# Side-chain swaps in an antibody against the exodeoxyribonuclease 7 small subunit

The target was the small subunit of exodeoxyribonuclease 7 from Alphaproteobacteria, or possibly one domain of it.

Target sequence: MADDIAEMSFEAAMAELEKLVTQLDSGDVPLEESIALYERGALLKAHCEAKLKAAEERVEQITLRDGQPTGTTRSDVS

Starting antibody Fv: VH: EVTLKESGPALVKPTQTLTLTCTFSGFSLTTGFIGVGWIRQPPGKALEWLANILWDDKKYYNPSLKNRLTISKDTSKNQVVLTMTNMDPVDTATYYCARSFYGHLDVWGQGTMVTVSS VL: DIQMTQSPSSLSASVGDRVTITCLASEDISIWLAWYQQKPGKAPKLLIYAAGMLQSGVPSRFSGSGSGTDYTLTISSLQPEDFATYYCQQVAKTPHTFGGGTKVEIK

Predicted complex (target, then binder):
């Protein structure tokens, strides 16, 4: 179910995605299994992207709540 | 090509047990992350999820119907069976089986209409 | 149980119109939302899964967006074959509840 992936941390989902890519690249997976692994990979990727987006939005909300917009990366030459 | 087809009685009397069989082809319930779900739709009303069974035999039920539903599979026959006890006229609906991939129902059967009347 | 509030319940539109249908979840479902199309007398057909992933074989005029609790199905240029009832479904937590549906009719 979606519960399996939905409860994974970003790091766990990335690790599993890397394992799936390795399995598919091996060429040893039967076609039916390859299709299932590909579709699972698509969901893992979507989950990772959602977690990154949520984290970016939380940082942005904290910055705006404090009344200071997020600035550019500082440089010691400025 | 992936297909699913529902079979069972069109008419059931109140208090009887309904048994529905989903026969499918083009995929197997023995390999990862695939399941079969059951959904119903009363005439003119919304869809209602009933149950899922997964390749690893994990089973999930709608808790509002939990004590009435039993789902099982026979992977050698490519069949999933749903039983629903103590049928009532409000259970009159079209019943669908569908292939599930992480809860998403990507291929549906044509549905079978079940009428519950005295 | 997670309740899915779908709006509008019906709408009338012309061929070529941009159509937007919304679903509101009673709690955070992250991205675990699907959209289905159902024509009279037919089984539903999956359009969108994981909030924004287009199912194979579905025309690109269909798109999904949203995260958390608010989700949108958009049809960018309505075609004659798109007049149907649309359902959202959350699959984050059992029971996998559906919205009440949105009937899209010819104006």

HC and LC mark the antibody's heavy and light chains, each numbered sequentially rather than by an antibody scheme. All structures and changes in binding came from computation, and none was measured.

The site was mostly helical, joining the target's N-terminal residues to a stretch around its Arg40 and Leu43. In the starting model, HC Phe33, Phe101 and Tyr102 gathered around target Arg40, while HC Tyr60 met target Met1. LC Ile31, Trp32 and Tyr49 covered a largely nonpolar patch formed by target Ile5, Ala6, Leu43, Ala46, His47 and Ala50. Each trial made one swap in the running best, initially this design, and was judged against it.

## 1. HC Phe27Leu

HC Phe27, in CDR-H1, only grazed target Glu32. Swapping it for leucine was predicted to be neutral, so the starting design stayed. Leucine made no lasting target contact, suggesting that the ring had contributed little.

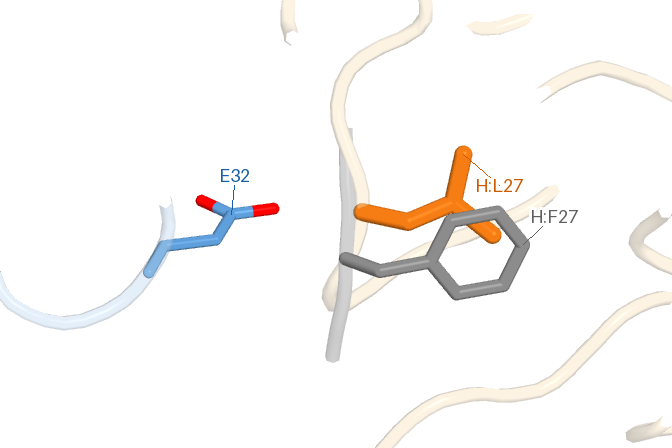
HC Phe27Leu near target Glu32, with the old side chain in gray, the new one in orange and the target in blue. Dashes in these pictures mark polar contacts in a single prediction; the text goes by what most predictions agree on, which may be fewer bonds.

## 2. HC Asn52Glu

This swap put an acid in CDR-H2, where asparagine had no stable contact with the target. Predicted binding hardly moved, and asparagine was retained. The glutamate just brushed target Met1, apparently finding no partner for its charge.

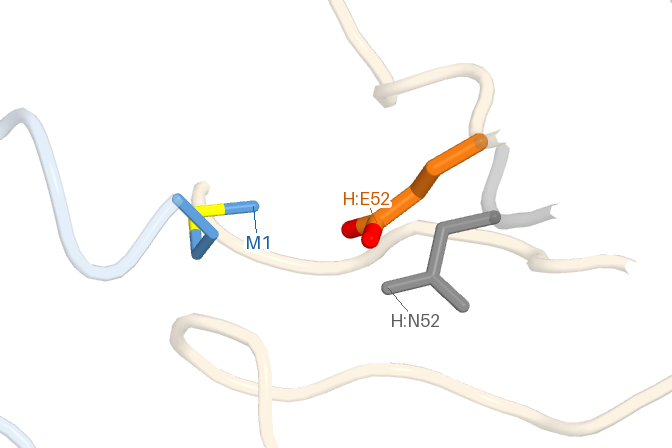
HC Asn52Glu beside target Met1.

## 3. HC Ser28Asn

HC Ser28 in CDR-H1, also without a consistent target contact, became asparagine. The swap was predicted to be neutral and was set aside. Asparagine did not engage the target either, which probably explains the result.

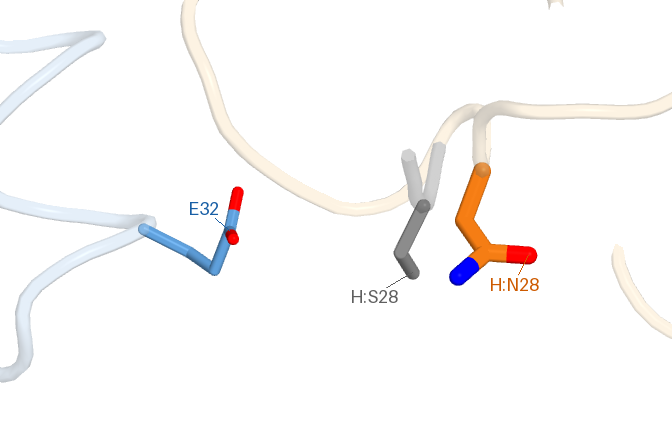
HC Ser28Asn, shown with target Glu32.

## 4. HC Tyr60Val

The ring of HC Tyr60 in CDR-H2 rested against target Met1. A smaller valine was predicted to leave binding about the same, and tyrosine stayed. Valine lost the contact, so this particular touch on the target's first residue seemed dispensable.

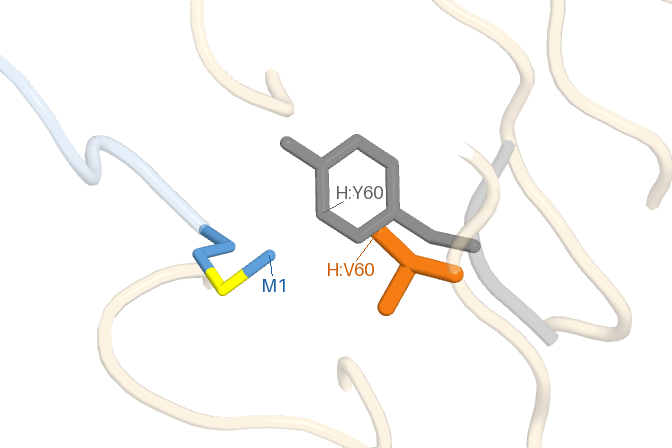
HC Tyr60Val and target Met1.

## 5. LC Ile31Trp

LC Ile31 in CDR-L1 lay against target Ala46 and Ala50. Replacing it with tryptophan was predicted to diminish binding sharply, and the swap was dropped. The variant could not be placed reliably on the target, leaving no contacts to interpret. One possibility is that the closely approaching helix left too little room for so large a ring.

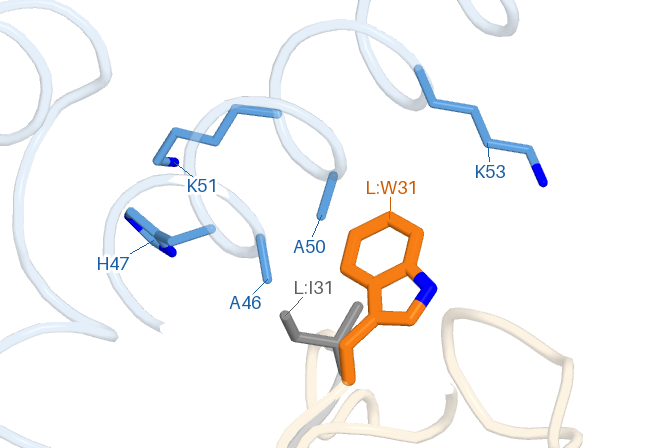
LC Ile31Trp laid onto the earlier design's pose, with target Ala46, His47, Ala50, Lys51 and Lys53.

## 6. LC Ile31Asp

The same isoleucine, facing the same two target alanines, next became aspartate. This was predicted to be strongly deleterious, so isoleucine remained. Again the model gave no trustworthy binding arrangement. Burying a charge against methyl groups is generally costly, and the two trials together suggested a need for a moderately sized nonpolar side chain.

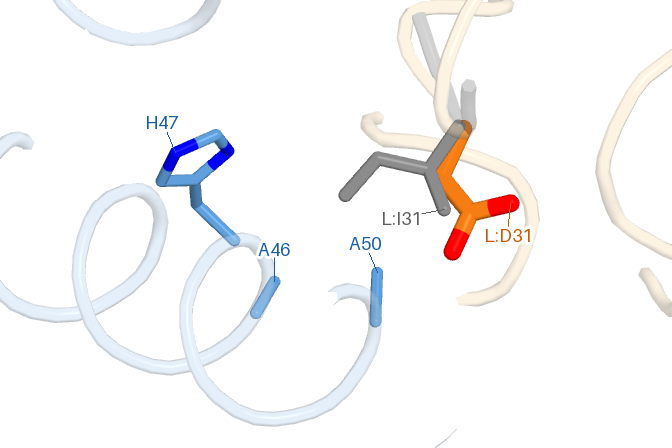
LC Ile31Asp laid onto the earlier design's pose, with target Ala46, His47 and Ala50.

## 7. HC Tyr102Glu

HC Tyr102 in CDR-H3 touched target Ile5, Arg40 and Leu43 and hydrogen-bonded to the arginine. Glutamate in its place was predicted to boost binding, and this variant became the running best.

The glutamate kept contact with target Ile5 and Leu43 and formed a salt bridge with Arg40. It also sat near the like charge of target Asp4, but pairing with the arginine probably outweighed that repulsion.

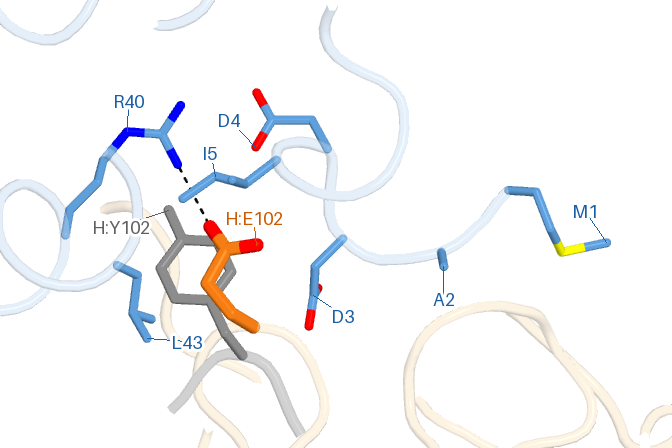
HC Tyr102Glu among target Met1 through Ile5, Arg40 and Leu43.

## 8. LC Trp32Met

LC Trp32 in CDR-L1 spanned both parts of the site, touching target Ile5, Ala6, Leu43 and His47. A swap to methionine was predicted to be deleterious and was not kept.

Methionine held only target Ile5 and Ala6, and HC Glu102 lost its contact with Ile5. Elsewhere, HC His104 reached target Leu43, while LC Ser30 met target Ala6 and hydrogen-bonded to His47. These gains apparently could not make up for trading a rigid, flat ring for a flexible chain.

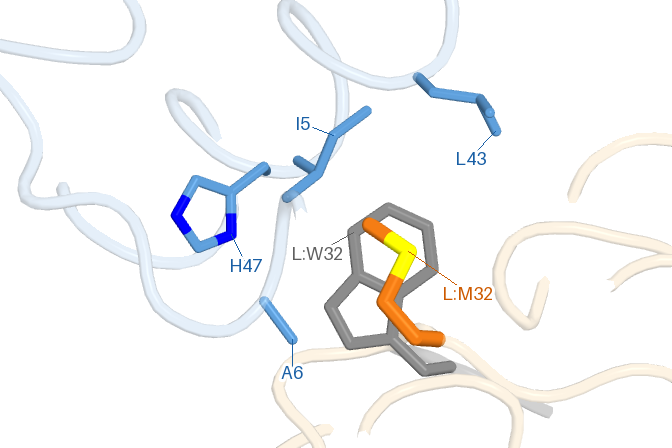
LC Trp32Met with target Ile5, Ala6, Leu43 and His47.

## 9. HC Gly32Ser

HC Gly32 in CDR-H1 made only glancing contact with target Ala36. Serine here was predicted to be beneficial and joined HC Glu102 in the running best. It formed hydrogen bonds with target Glu33, including one involving backbone. A small hydroxyl suits an exposed carboxylate, and it likely secured this edge of the interface.

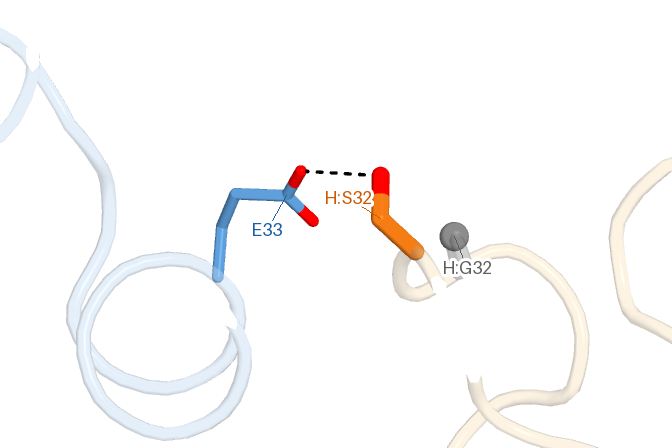
HC Gly32Ser next to target Glu33.

## 10. LC Trp32Phe

LC Trp32, now touching target Ala2 as well as Ile5, Ala6, Leu43 and His47, became phenylalanine. The swap was predicted to boost binding and was carried forward.

Phenylalanine kept all those partners except Leu43, and LC Ser30 gained a hydrogen bond to target His47, although HC Phe101 lost contact with target Arg40 and Leu43. Methionine had allowed the same hydrogen bond, so that bond alone seemed insufficient. Phenylalanine may have left room for it while still holding a ring against the histidine.

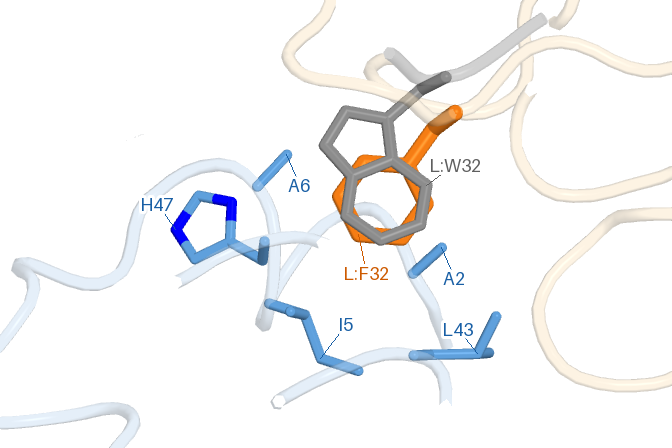
LC Trp32Phe with target Ala2, Ile5, Ala6, Leu43 and His47.

## 11. LC Phe32Val

Valine then replaced that phenylalanine, which lay against target Ala2, Ile5, Ala6 and His47. Predicted binding fell steeply, and phenylalanine stayed.

Valine reached only the two alanines. LC Ile31 gained contact with target Ala50, but the bond from LC Ser30 to target His47 disappeared, as did the contacts of LC Met53 with target Ala42 and LC His96 with target Asp3. Valine was probably too short to bridge the site.

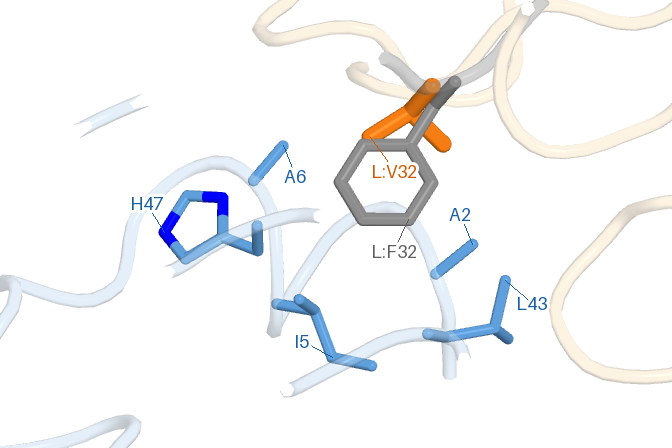
LC Phe32Val with target Ala2, Ile5, Ala6, Leu43 and His47.

## 12. LC Ser30Leu

LC Ser30 in CDR-L1, hydrogen-bonded to target His47, was exchanged for leucine. This swap was predicted to diminish binding greatly and was discarded. Leucine leaned on target Ala6 instead, and HC Phe101 regained target Arg40 and Leu43. The added packing seemed a poor substitute for a small side chain able to bond to the histidine.

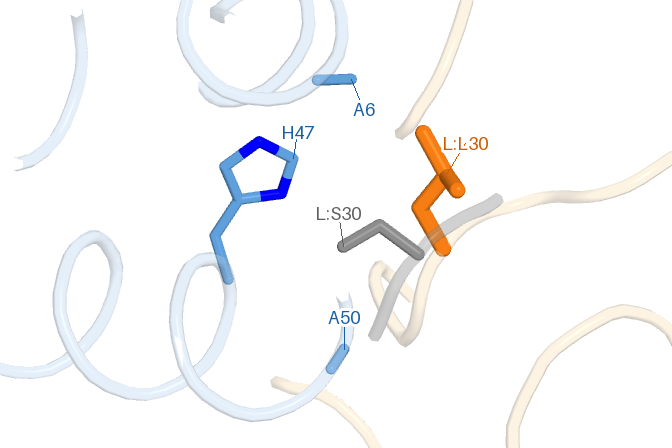
LC Ser30Leu near target Ala6, His47 and Ala50.

## 13. LC Ala50Val

LC Ala50 in CDR-L2 just skimmed target Leu43. Enlarging it to valine was predicted to be deleterious, so alanine remained.

Valine made fuller contact with that leucine, HC Asn52 reached target Met1, and LC Ile31 added target His47 and Ala50. These gains do not explain the outcome, though the branched side chain may have crowded its neighbors.

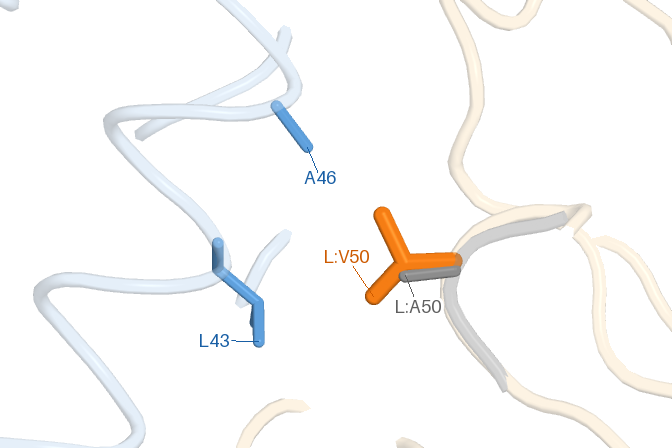
LC Ala50Val beside target Leu43 and Ala46.

## 14. LC Lys93Ser

LC Lys93 in CDR-L3 had only a faint contact with target Asp3. Shortening it to serine was predicted to be neutral, leaving the running best unchanged. Serine was similarly marginal, and LC His96 stopped packing against that aspartate. Despite the opposite charges, the lysine had apparently gained little from its neighbor.

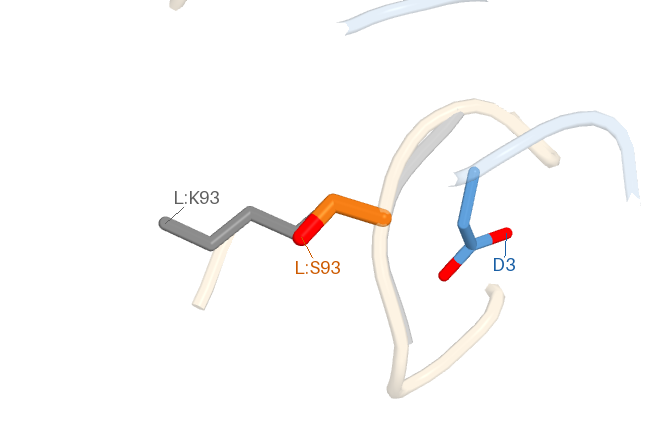
LC Lys93Ser and target Asp3.

## 15. HC Phe33Arg

HC Phe33 in CDR-H1 nestled against target Ala36, Leu37 and Arg40. Arginine at this position was predicted to diminish binding and was not adopted.

It made a salt bridge with target Asp4, but gave up Ala36 and Leu37 and lay against the like-charged Arg40. HC Thr31 gained contact with target Glu32, while hydrogen bonds from HC Ser32 to target Glu33 and from HC Glu102 to the target Met1 backbone were lost, along with packing between LC His96 and target Asp3. The new ion pair probably could not repay so much disruption.

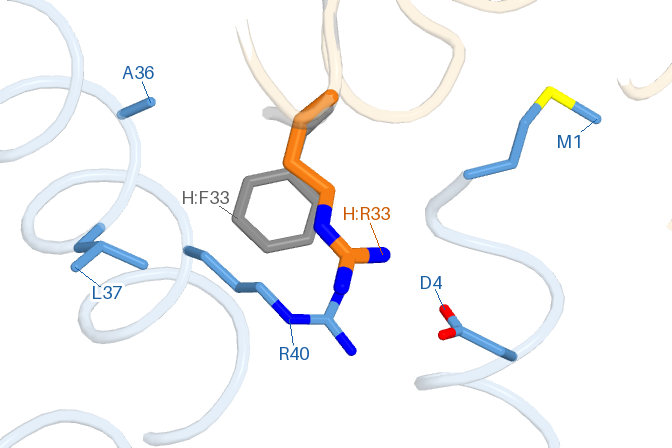
HC Phe33Arg among target Met1, Asp4, Ala36, Leu37 and Arg40.

## 16. HC Glu102Tyr

By now HC Glu102 touched target Met1, Ala2 and Leu43, hydrogen-bonded to the backbone of the first two, and paired with Arg40 while remaining near Asp4. Restoring tyrosine was predicted to be deleterious, so glutamate stayed.

Tyrosine packed more broadly and hydrogen-bonded to target Arg40, but lacked the salt bridge and the backbone bonds. LC Thr94 and His96 also lost their hold on target Asp3. As in trial 7, charge pairing seemed to matter more here than ring surface.

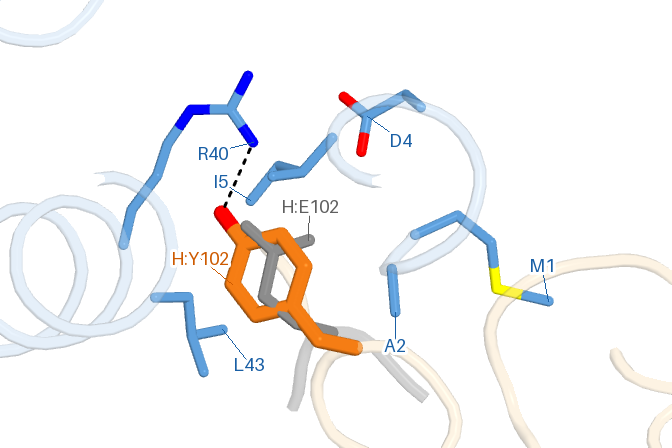
HC Glu102Tyr with target Met1, Ala2, Asp4, Ile5, Arg40 and Leu43.

## The overall best and what the target favors

The overall best came from trial 10 and carried HC Gly32Ser, HC Tyr102Glu and LC Trp32Phe. It was predicted to bind far better than the starting design, with a confidently modelled interface.

Final sequences: VH: EVTLKESGPALVKPTQTLTLTCTFSGFSLTTSFIGVGWIRQPPGKALEWLANILWDDKKYYNPSLKNRLTISKDTSKNQVVLTMTNMDPVDTATYYCARSFEGHLDVWGQGTMVTVSS VL: DIQMTQSPSSLSASVGDRVTITCLASEDISIFLAWYQQKPGKAPKLLIYAAGMLQSGVPSRFSGSGSGTDYTLTISSLQPEDFATYYCQQVAKTPHTFGGGTKVEIK

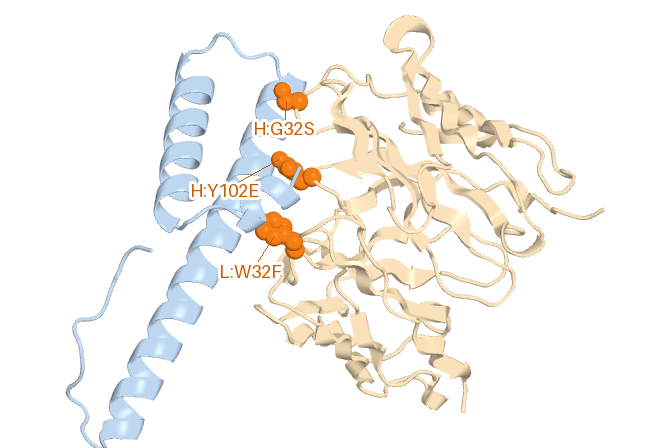
The final complex, with the target in pale blue, the antibody in pale orange and side chains that differ from the start as orange spheres.

On the heavy chain, the predictions favored glutamate at HC 102 to pair with target Arg40, phenylalanine at HC 33 against target Ala36, Leu37 and Arg40, and serine at HC 32 to bond with target Glu33. On the light chain, they favored a compact aromatic ring at LC 32 between the target's N-terminal helix and His47, serine at LC 30 to bond with that histidine, isoleucine at LC 31 over target Ala46, and a small residue at LC 50. LC Thr94 and His96 also bonded to target Asp3, though neither was varied.

The swaps tried at HC 27, 28, 52 and 60 and at LC 93 made little predicted difference. The models disfavored a positive charge at HC 33, beside target Arg40, and their heaviest penalties all fell in CDR-L1: a bulky ring or an acid at LC 31, a short branched side chain at LC 32, and leucine in place of the hydrogen-bonding serine at LC 30.